The surface of rare lipoprotein A from Hyphomicrobiales that this antibody Fv came to cover consisted mostly of loops, with short stretches of strand and helix, and mixed charged residues with hydrophobic ones. All structures and binding outcomes described here were predicted by computation, and none was measured in an experiment.

Target sequence: MNPSAMTAAHKTLPLGSKIRVTNQRNGKTIIVRINDRGPFIRGRVLDLSKGAASQLGFIQSGHTNVCFEKIN

Starting design: VH: QVQLVQSGAEVKKPGSSVKVSCKASGGNFNLDLLSWVRQAPGQGLEYLGYIEPVFDIANYNEKFKGRVTITADKSTSTAYMELSSLRSEDTAVYYCARDKVTIGNGYPPNMVWGQGTMVTVSS VL: DVVMTQSPLSLPVTLGQPASISCRSSQSLVDSYGDTYLNWFQQRPGQSPRRLIYKVSNRDSGVPDRFSGSGSGTDFTLKISRVEAEDVGVYYCMQEIQETATFGQGTKLEIK

Backbone model:
Amino acid sequence: MNPSAMTAAHKTLPLGSKIRVTNQRNGKTIIVRINDRGPFIRGRVLDLSKGAASQLGFIQSGHTNVCFEKIN
Amino acid sequence: QVQLVQSGAEVKKPGSSVKVSCKASGGNFNLDLLSWVRQAPGQGLEYLGYIEPVFDIANYNEKFKGRVTITADKSTSTAYMELSSLRSEDTAVYYCARDKVTIGNGYPPNMVWGQGTMVTVSS
Amino acid sequence: DVVMTQSPLSLPVTLGQPASISCRSSQSLVDSYGDTYLNWFQQRPGQSPRRLIYKVSNRDSGVPDRFSGSGSGTDFTLKISRVEAEDVGVYYCMQEIQETATFGQGTKLEIK
């Protein structure tokens, strides 16, 4: 298993930071590591890697409500 | 059901500061995106900035850099906007507005606005 | 900064007739995925603003279907198919392709 494949971009969190993301539509939860910067569009907080988005069940929906938890 | 209630009108002297509060009820404040917009009398809308309470990250309009501070208190579901070094041209109605943060191409539900807070700056 | 320019700034309309408001941006509002970040707001006299349209053409919940948005790239239009008395107010376009949103100057719609 390759945990580094579970990654996301964030504007300002330190690279290497871990966060828990829960998709409130389906209850799925993932842990991602911040390894990149962005997105820089108002109100978009994360861009998930393709693997992370798939595990969260995000791709089938045009939008989703999520809950975040910093792990640090 | 979701409401934003702002603090009351303020009269301030030039050079002072004002801190306007915006209390959210209903919904999940941690997942909000709270924006601040102002409107001088007879004028259009001007964006000040926003905060994402989930990460405690604020972003500011460069025009107000160094004078505006936006914060949030998750325990009280309240956002704050503080504007320092007040000038007469800062006289305006200050609005907070609520949206939700998104991942990917999602779009938030209906946007909600506070009732506005009149701030008058006069000597 | 992205500059948003509206026309007309004043729009007298006969009750029941159509109205059209133009908005132009100084740069493209399209991101690398093809989404276009242009919104329309209404402010009735004495009230807070209200979002009508997001992402060019999507009506917010509770917005009457007589309101429609269209356009692409840098040129956008808000249309009201039949103006009603309650539509009096100022209409703003807004970009959010950048972290700092900017509004157009506003278009004041009046019944003549």

Antibody residues carry the prefix H: (heavy chain) or L: (light chain), and target residues have no prefix. Numbering runs sequentially along each chain.

The first design combined H:Tyr50→Arg in CDR-H2 with L:Glu96→Pro in CDR-L3 and was predicted to bind more weakly than the start. Both replacements made the binder more positive, but neither this design nor the starting one could be placed reliably on the target, so no contacts explained the result.

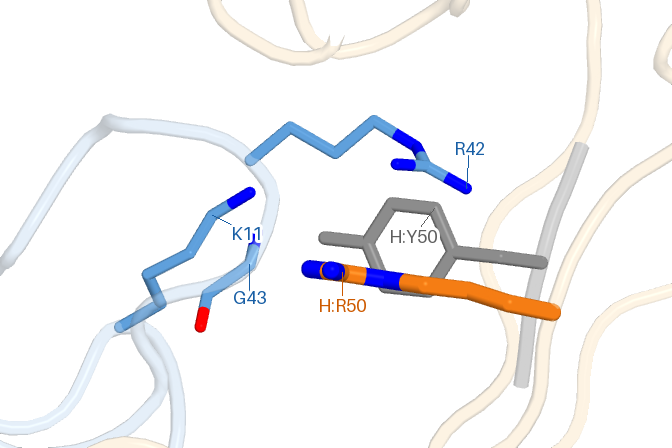
H:Tyr50→Arg with target Lys11, Arg42 and Gly43, showing the old side chain in gray, the new one in orange and target residues in blue. The close-ups each come from a single predicted structure, whose polar contacts are dashed; the discussion ignores those that don't recur across predictions.

H:Thr102→Ala in CDR-H3, made with L:Ile97→Phe in CDR-L3, was computed to be unfavorable relative to the start. One replacement removed a hydroxyl group and the other enlarged a hydrophobic side chain. The binding mode remained uncertain.

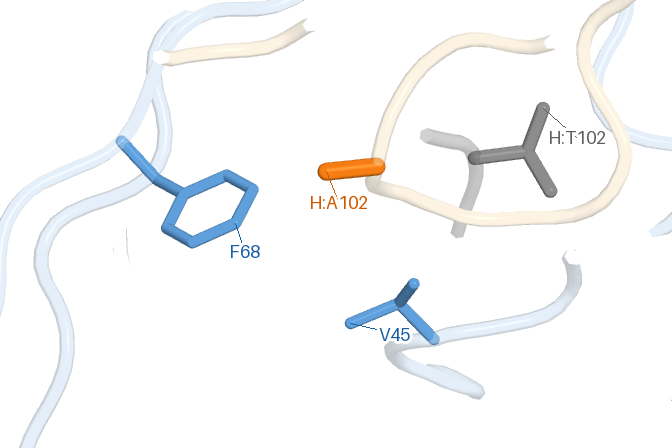
H:Thr102→Ala with target Val45 and Phe68, the old binder laid onto the new pose.

With H:Ile57→Thr alone, predicted affinity fell below that of the start. This smaller, more polar residue in CDR-H2 did not settle the antibody into a definite position.

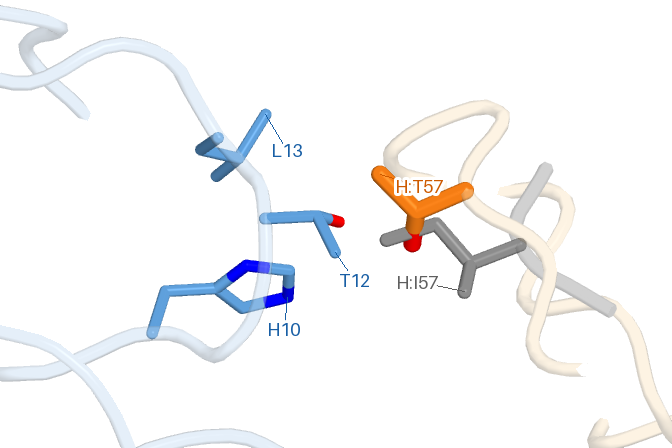
H:Ile57→Thr with target His10, Thr12 and Leu13.

The CDR-L3 replacements L:Ile97→Val and L:Glu99→Thr gave a design inferior to the start by the score. They shortened two side chains and removed a negative charge, again without a dependable interface to interpret.

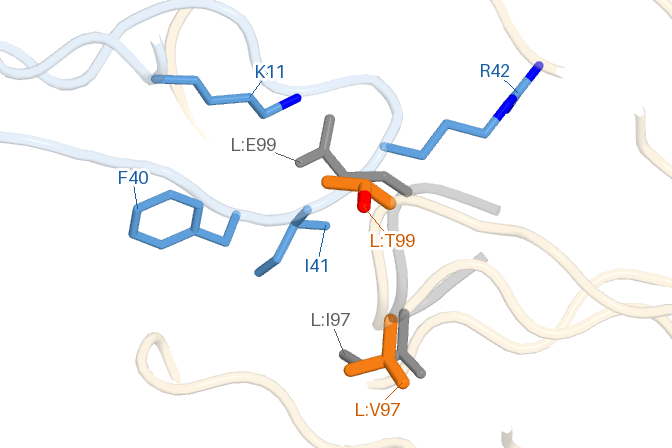
L:Ile97→Val and L:Glu99→Thr with target Lys11, Phe40, Ile41 and Arg42.

Together, H:Val54→Trp in CDR-H2 and H:Gly104→Trp in CDR-H3 were predicted to impair binding. The two large rings yielded no trustworthy placement, and the start remained the best design so far.

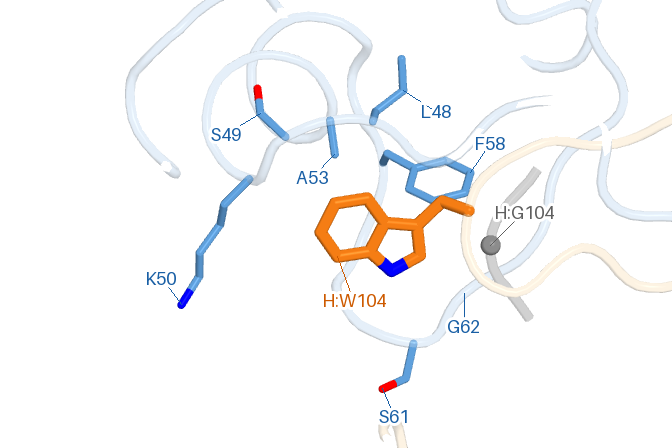
H:Gly104→Trp with target residues including Leu48, Ala53 and Phe58.

When H:Ile57→Thr was paired with H:Gly104→Asn, predicted affinity rose greatly, making this the best design so far. The complex was now well defined. The backbone of H:Asn104 hydrogen-bonded to Arg44 and to the backbone of Leu46, while its side chain bonded to the backbone of Leu48. The residue also lay against Asp47, Leu48 and Phe58, whereas H:Thr57 only grazed His10, Lys11 and Thr12.

Because the threonine alone had been unfavorable, the gain could be traced to the asparagine, at least in the threonine's presence. A short amide suits exposed peptide groups, and it probably anchored CDR-H3 along the target's main chain. Both replacements were carried forward.

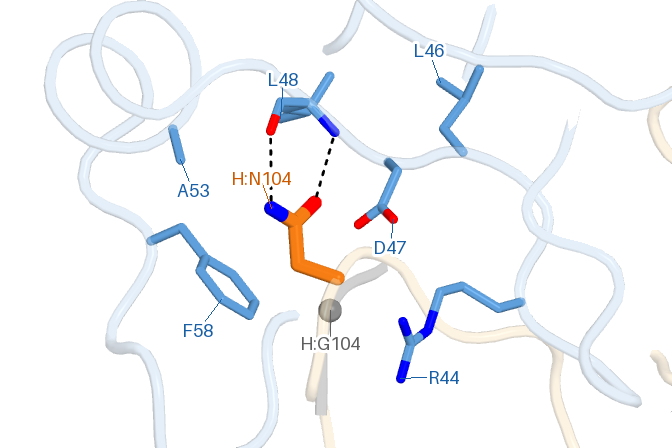
H:Gly104→Asn with target Arg44, Leu46, Asp47, Leu48, Ala53 and Phe58.

On this new background, H:Gly106→Leu was computed to be strongly unfavorable. The CDR-H3 glycine had just brushed Phe58 and Gly62. Leucine pressed against both and reached His63 and Thr64, but neighboring H:Asn105 lost its packing against Gln60. The loop may have needed the small size or backbone freedom of glycine more than it needed additional contact.

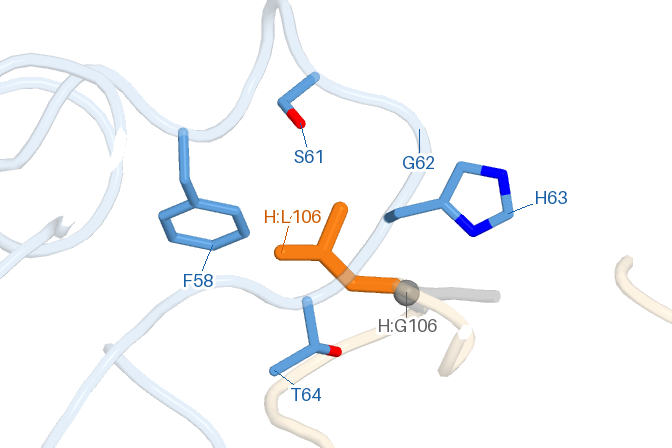
H:Gly106→Leu with target Phe58, Gly62, His63 and Thr64.

A design carrying H:Phe55→Tyr and H:Val101→Gly was predicted to bind far more weakly than the best design so far, and it could no longer be positioned with confidence. H:Phe55 in CDR-H2 had nestled among His10, Leu13, Ile19, Val45, Phe68 and Lys70, and H:Val101 in CDR-H3 had rested on Val45. A hydroxyl in that largely hydrophobic site, the loss of the valine side chain, or both could have been responsible.

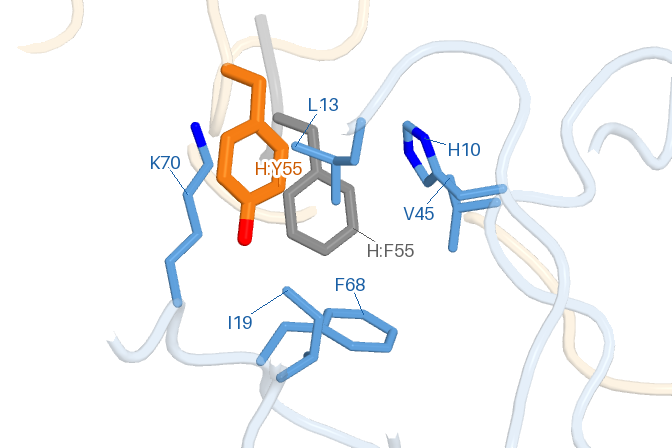
H:Phe55→Tyr, laid onto the earlier design's pose, with target His10, Leu13, Ile19, Val45, Phe68 and Lys70.

H:Leu33→Ser with H:Thr57→Val caused a steep fall in predicted affinity. The CDR-H1 leucine had covered Arg42 and Gly43, whereas serine scarcely reached Gly43. At H:57, valine stayed as peripheral as threonine. Elsewhere H:Asn105 lost its packing against Gln60, and new contacts, including a salt bridge from L:Asp35 to Arg44, did not compensate. Uncovering Arg42 was a plausible cause, although the two replacements were not separated.

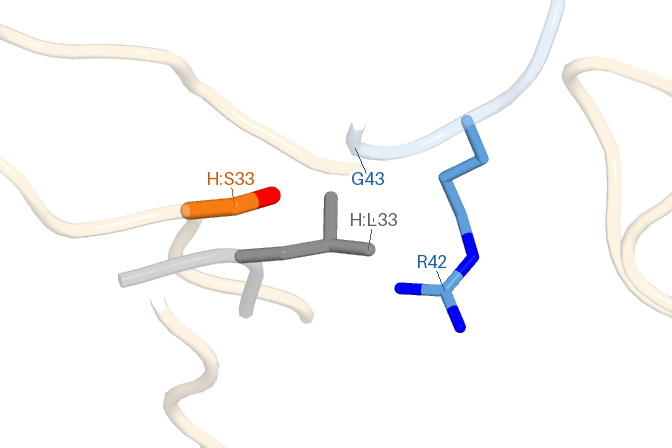
H:Leu33→Ser with target Arg42 and Gly43.

The single replacement H:Val101→Tyr was predicted to impair binding. Tyrosine kept the contact with Val45, reached Phe68 and hydrogen-bonded to the backbone of Val66. H:Tyr50 also gained contact with Arg42, but H:Leu31 lost its hold on Phe68. The ring may have crowded a neighbor off the hydrophobic patch, though the contacts gave no clear explanation.

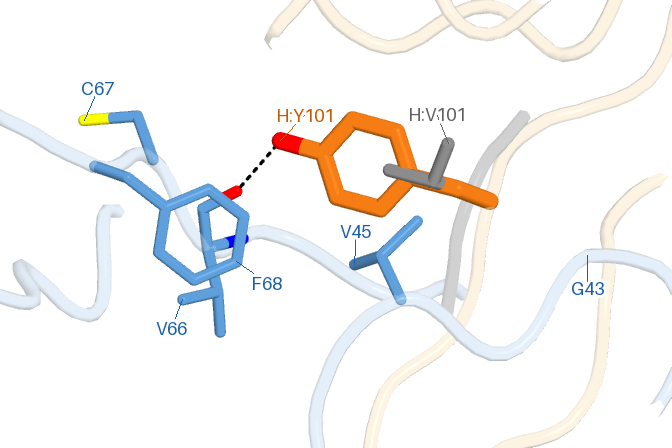
H:Val101→Tyr with target Val45, Val66 and Phe68.

Farther along CDR-H3, H:Tyr107→Leu left predicted affinity essentially unchanged and was not kept. Leucine lay against Ser61 and Gly62 as tyrosine had, adding contact with His63 and a main-chain hydrogen bond with Gly62. The aromatic ring therefore appeared dispensable here.

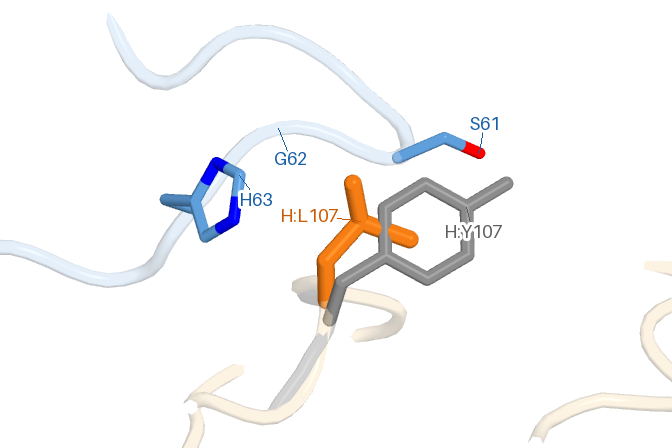
H:Tyr107→Leu with target Ser61, Gly62 and His63.

The design with H:Glu52→Ile and H:Asp99→Glu was superior by the score and became the best design so far. In CDR-H2, isoleucine gave up a salt bridge to Lys11 but still contacted Val45. In CDR-H3, glutamate preserved the salt bridge that aspartate had made to Arg42. L:Tyr37 and L:Ile97 both gained contact with Ile41, while H:Phe55 lost Ile19. A nonpolar neighbor may have suited Val45 better, or the longer acid may have met Arg42 with less strain, but neither replacement was tested alone.

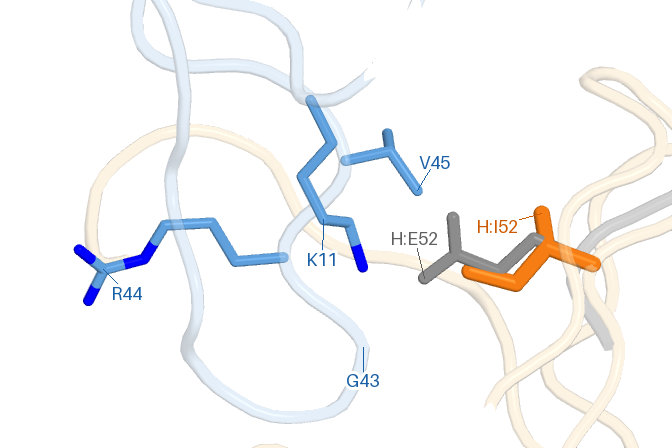
H:Glu52→Ile with target Lys11, Gly43, Arg44 and Val45.

Added to that design, H:Pro109→Ser was predicted to improve binding and was retained. Serine touched His63 more lightly than proline had, but H:Tyr107 now lay against Gln60, and L:Asp35 hydrogen-bonded to the same glutamine. Since proline restricts the backbone, its removal probably let CDR-H3 adjust, with the benefit arising at other positions.

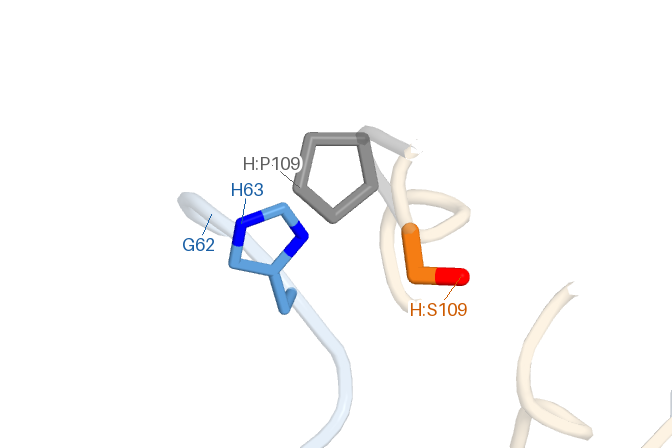
H:Pro109→Ser with target Gly62 and His63.

L:Tyr33→Asp in CDR-L1 was computed to be about neutral, and the tyrosine stayed. Its packing against Arg44 and hydrogen bond to Asp47 were exchanged for a salt bridge to Arg44, while L:Ile97 lost contact with Ile41. The new charge pair seemed roughly to repay what was surrendered.

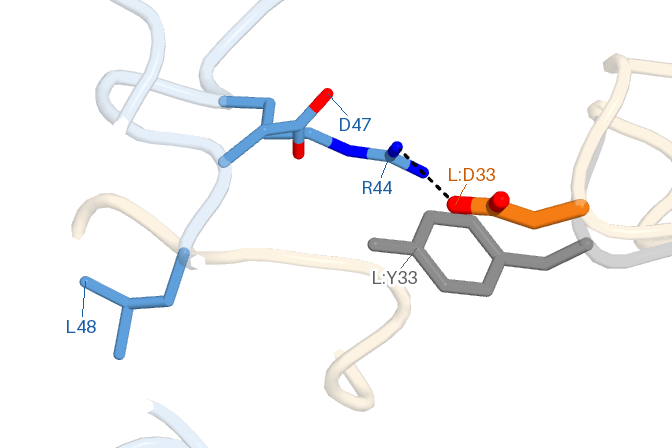
L:Tyr33→Asp with target Arg44, Asp47 and Leu48.

Combining H:Leu33→Gln with H:Tyr107→Arg gave weaker predicted binding than the best design so far. Glutamine stayed against Arg42 and bonded to the backbone of Gly43. Arginine replaced the tyrosine's packing on Gln60 with a main-chain hydrogen bond and contacted Ser61 and Gly62, and H:Asn105 also gained a bond to Gln60. However, the hydrogen bonds from H:Tyr47 to Arg42 and from L:Asp35 to Gln60 disappeared, as did the contact of H:Ile103 with Leu48. These losses may have outweighed the gains, but could not be assigned to either replacement.

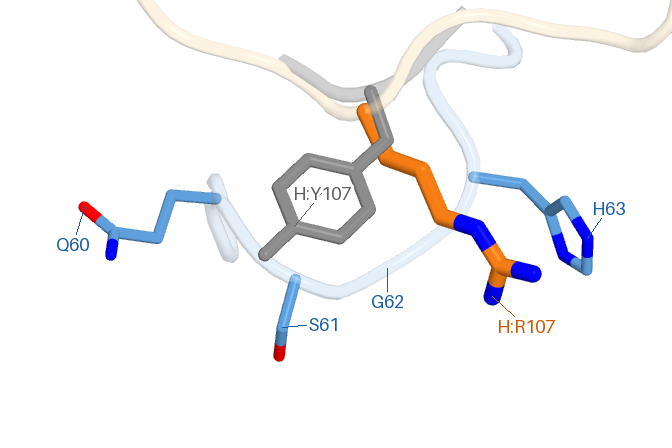
H:Tyr107→Arg with target Gln60, Ser61, Gly62 and His63.

With H:Tyr107→His, the antibody was predicted to bind more tightly, and the replacement was kept. Histidine retained contact with Gln60 and added Gly62, and its backbone hydrogen-bonded to both the main chain and the side chain of Thr64. L:Tyr37 lost contact with Ile41. Leucine and arginine at H:107 had also formed main-chain bonds, in other backgrounds and without a gain, so the particular pairing with Thr64 may have been what mattered.

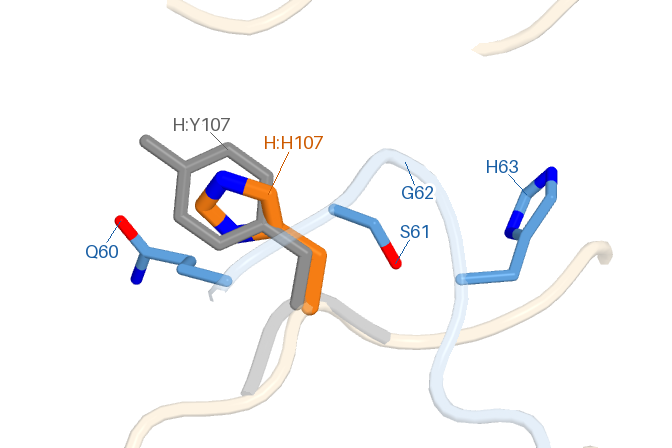
H:Tyr107→His with target Gln60, Ser61, Gly62 and His63.

This design was the best overall, with a confidently modelled interface and a predicted affinity far above that of the start. It carried H:Glu52→Ile, H:Ile57→Thr, H:Asp99→Glu, H:Gly104→Asn, H:Tyr107→His and H:Pro109→Ser, with the light chain unchanged.

Final design: VH: QVQLVQSGAEVKKPGSSVKVSCKASGGNFNLDLLSWVRQAPGQGLEYLGYIIPVFDTANYNEKFKGRVTITADKSTSTAYMELSSLRSEDTAVYYCAREKVTINNGHPSNMVWGQGTMVTVSS VL: DVVMTQSPLSLPVTLGQPASISCRSSQSLVDSYGDTYLNWFQQRPGQSPRRLIYKVSNRDSGVPDRFSGSGSGTDFTLKISRVEAEDVGVYYCMQEIQETATFGQGTKLEIK

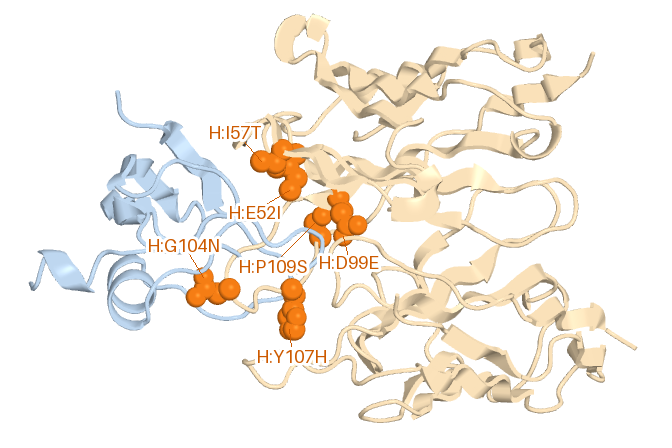
The whole final complex, with the target in pale blue, the binder in pale orange and side chains that differ from the start as orange spheres.

Against this target, the predictions favored above all a CDR-H3 that hydrogen-bonded to the target's main chain: H:Asn104 to Leu46 and Leu48, H:Thr102 to Gly43 and Val45, and H:His107 to Thr64. That loop fared best with a short amide at H:104, glycine at H:106 and serine in place of proline at H:109. Nonpolar side chains covered the patch around Val45 and Phe68, namely H:Ile52, H:Phe55, H:Val101 and H:Ile103. Acids met the basic residues, with H:Glu99 and L:Glu96 at Arg42, L:Asp31 at Arg44 and L:Glu99 at Lys11, while H:Leu33 lay over Arg42 and Gly43.

The predictions disfavored leucine at H:106 and tyrosine at H:101, even though both bulkier residues added contacts. On the less certain evidence of paired replacements, they also argued against polar residues at H:33, a hydroxyl on the ring at H:55, glycine at H:101, tryptophan at H:104 and removal of the CDR-L3 glutamates.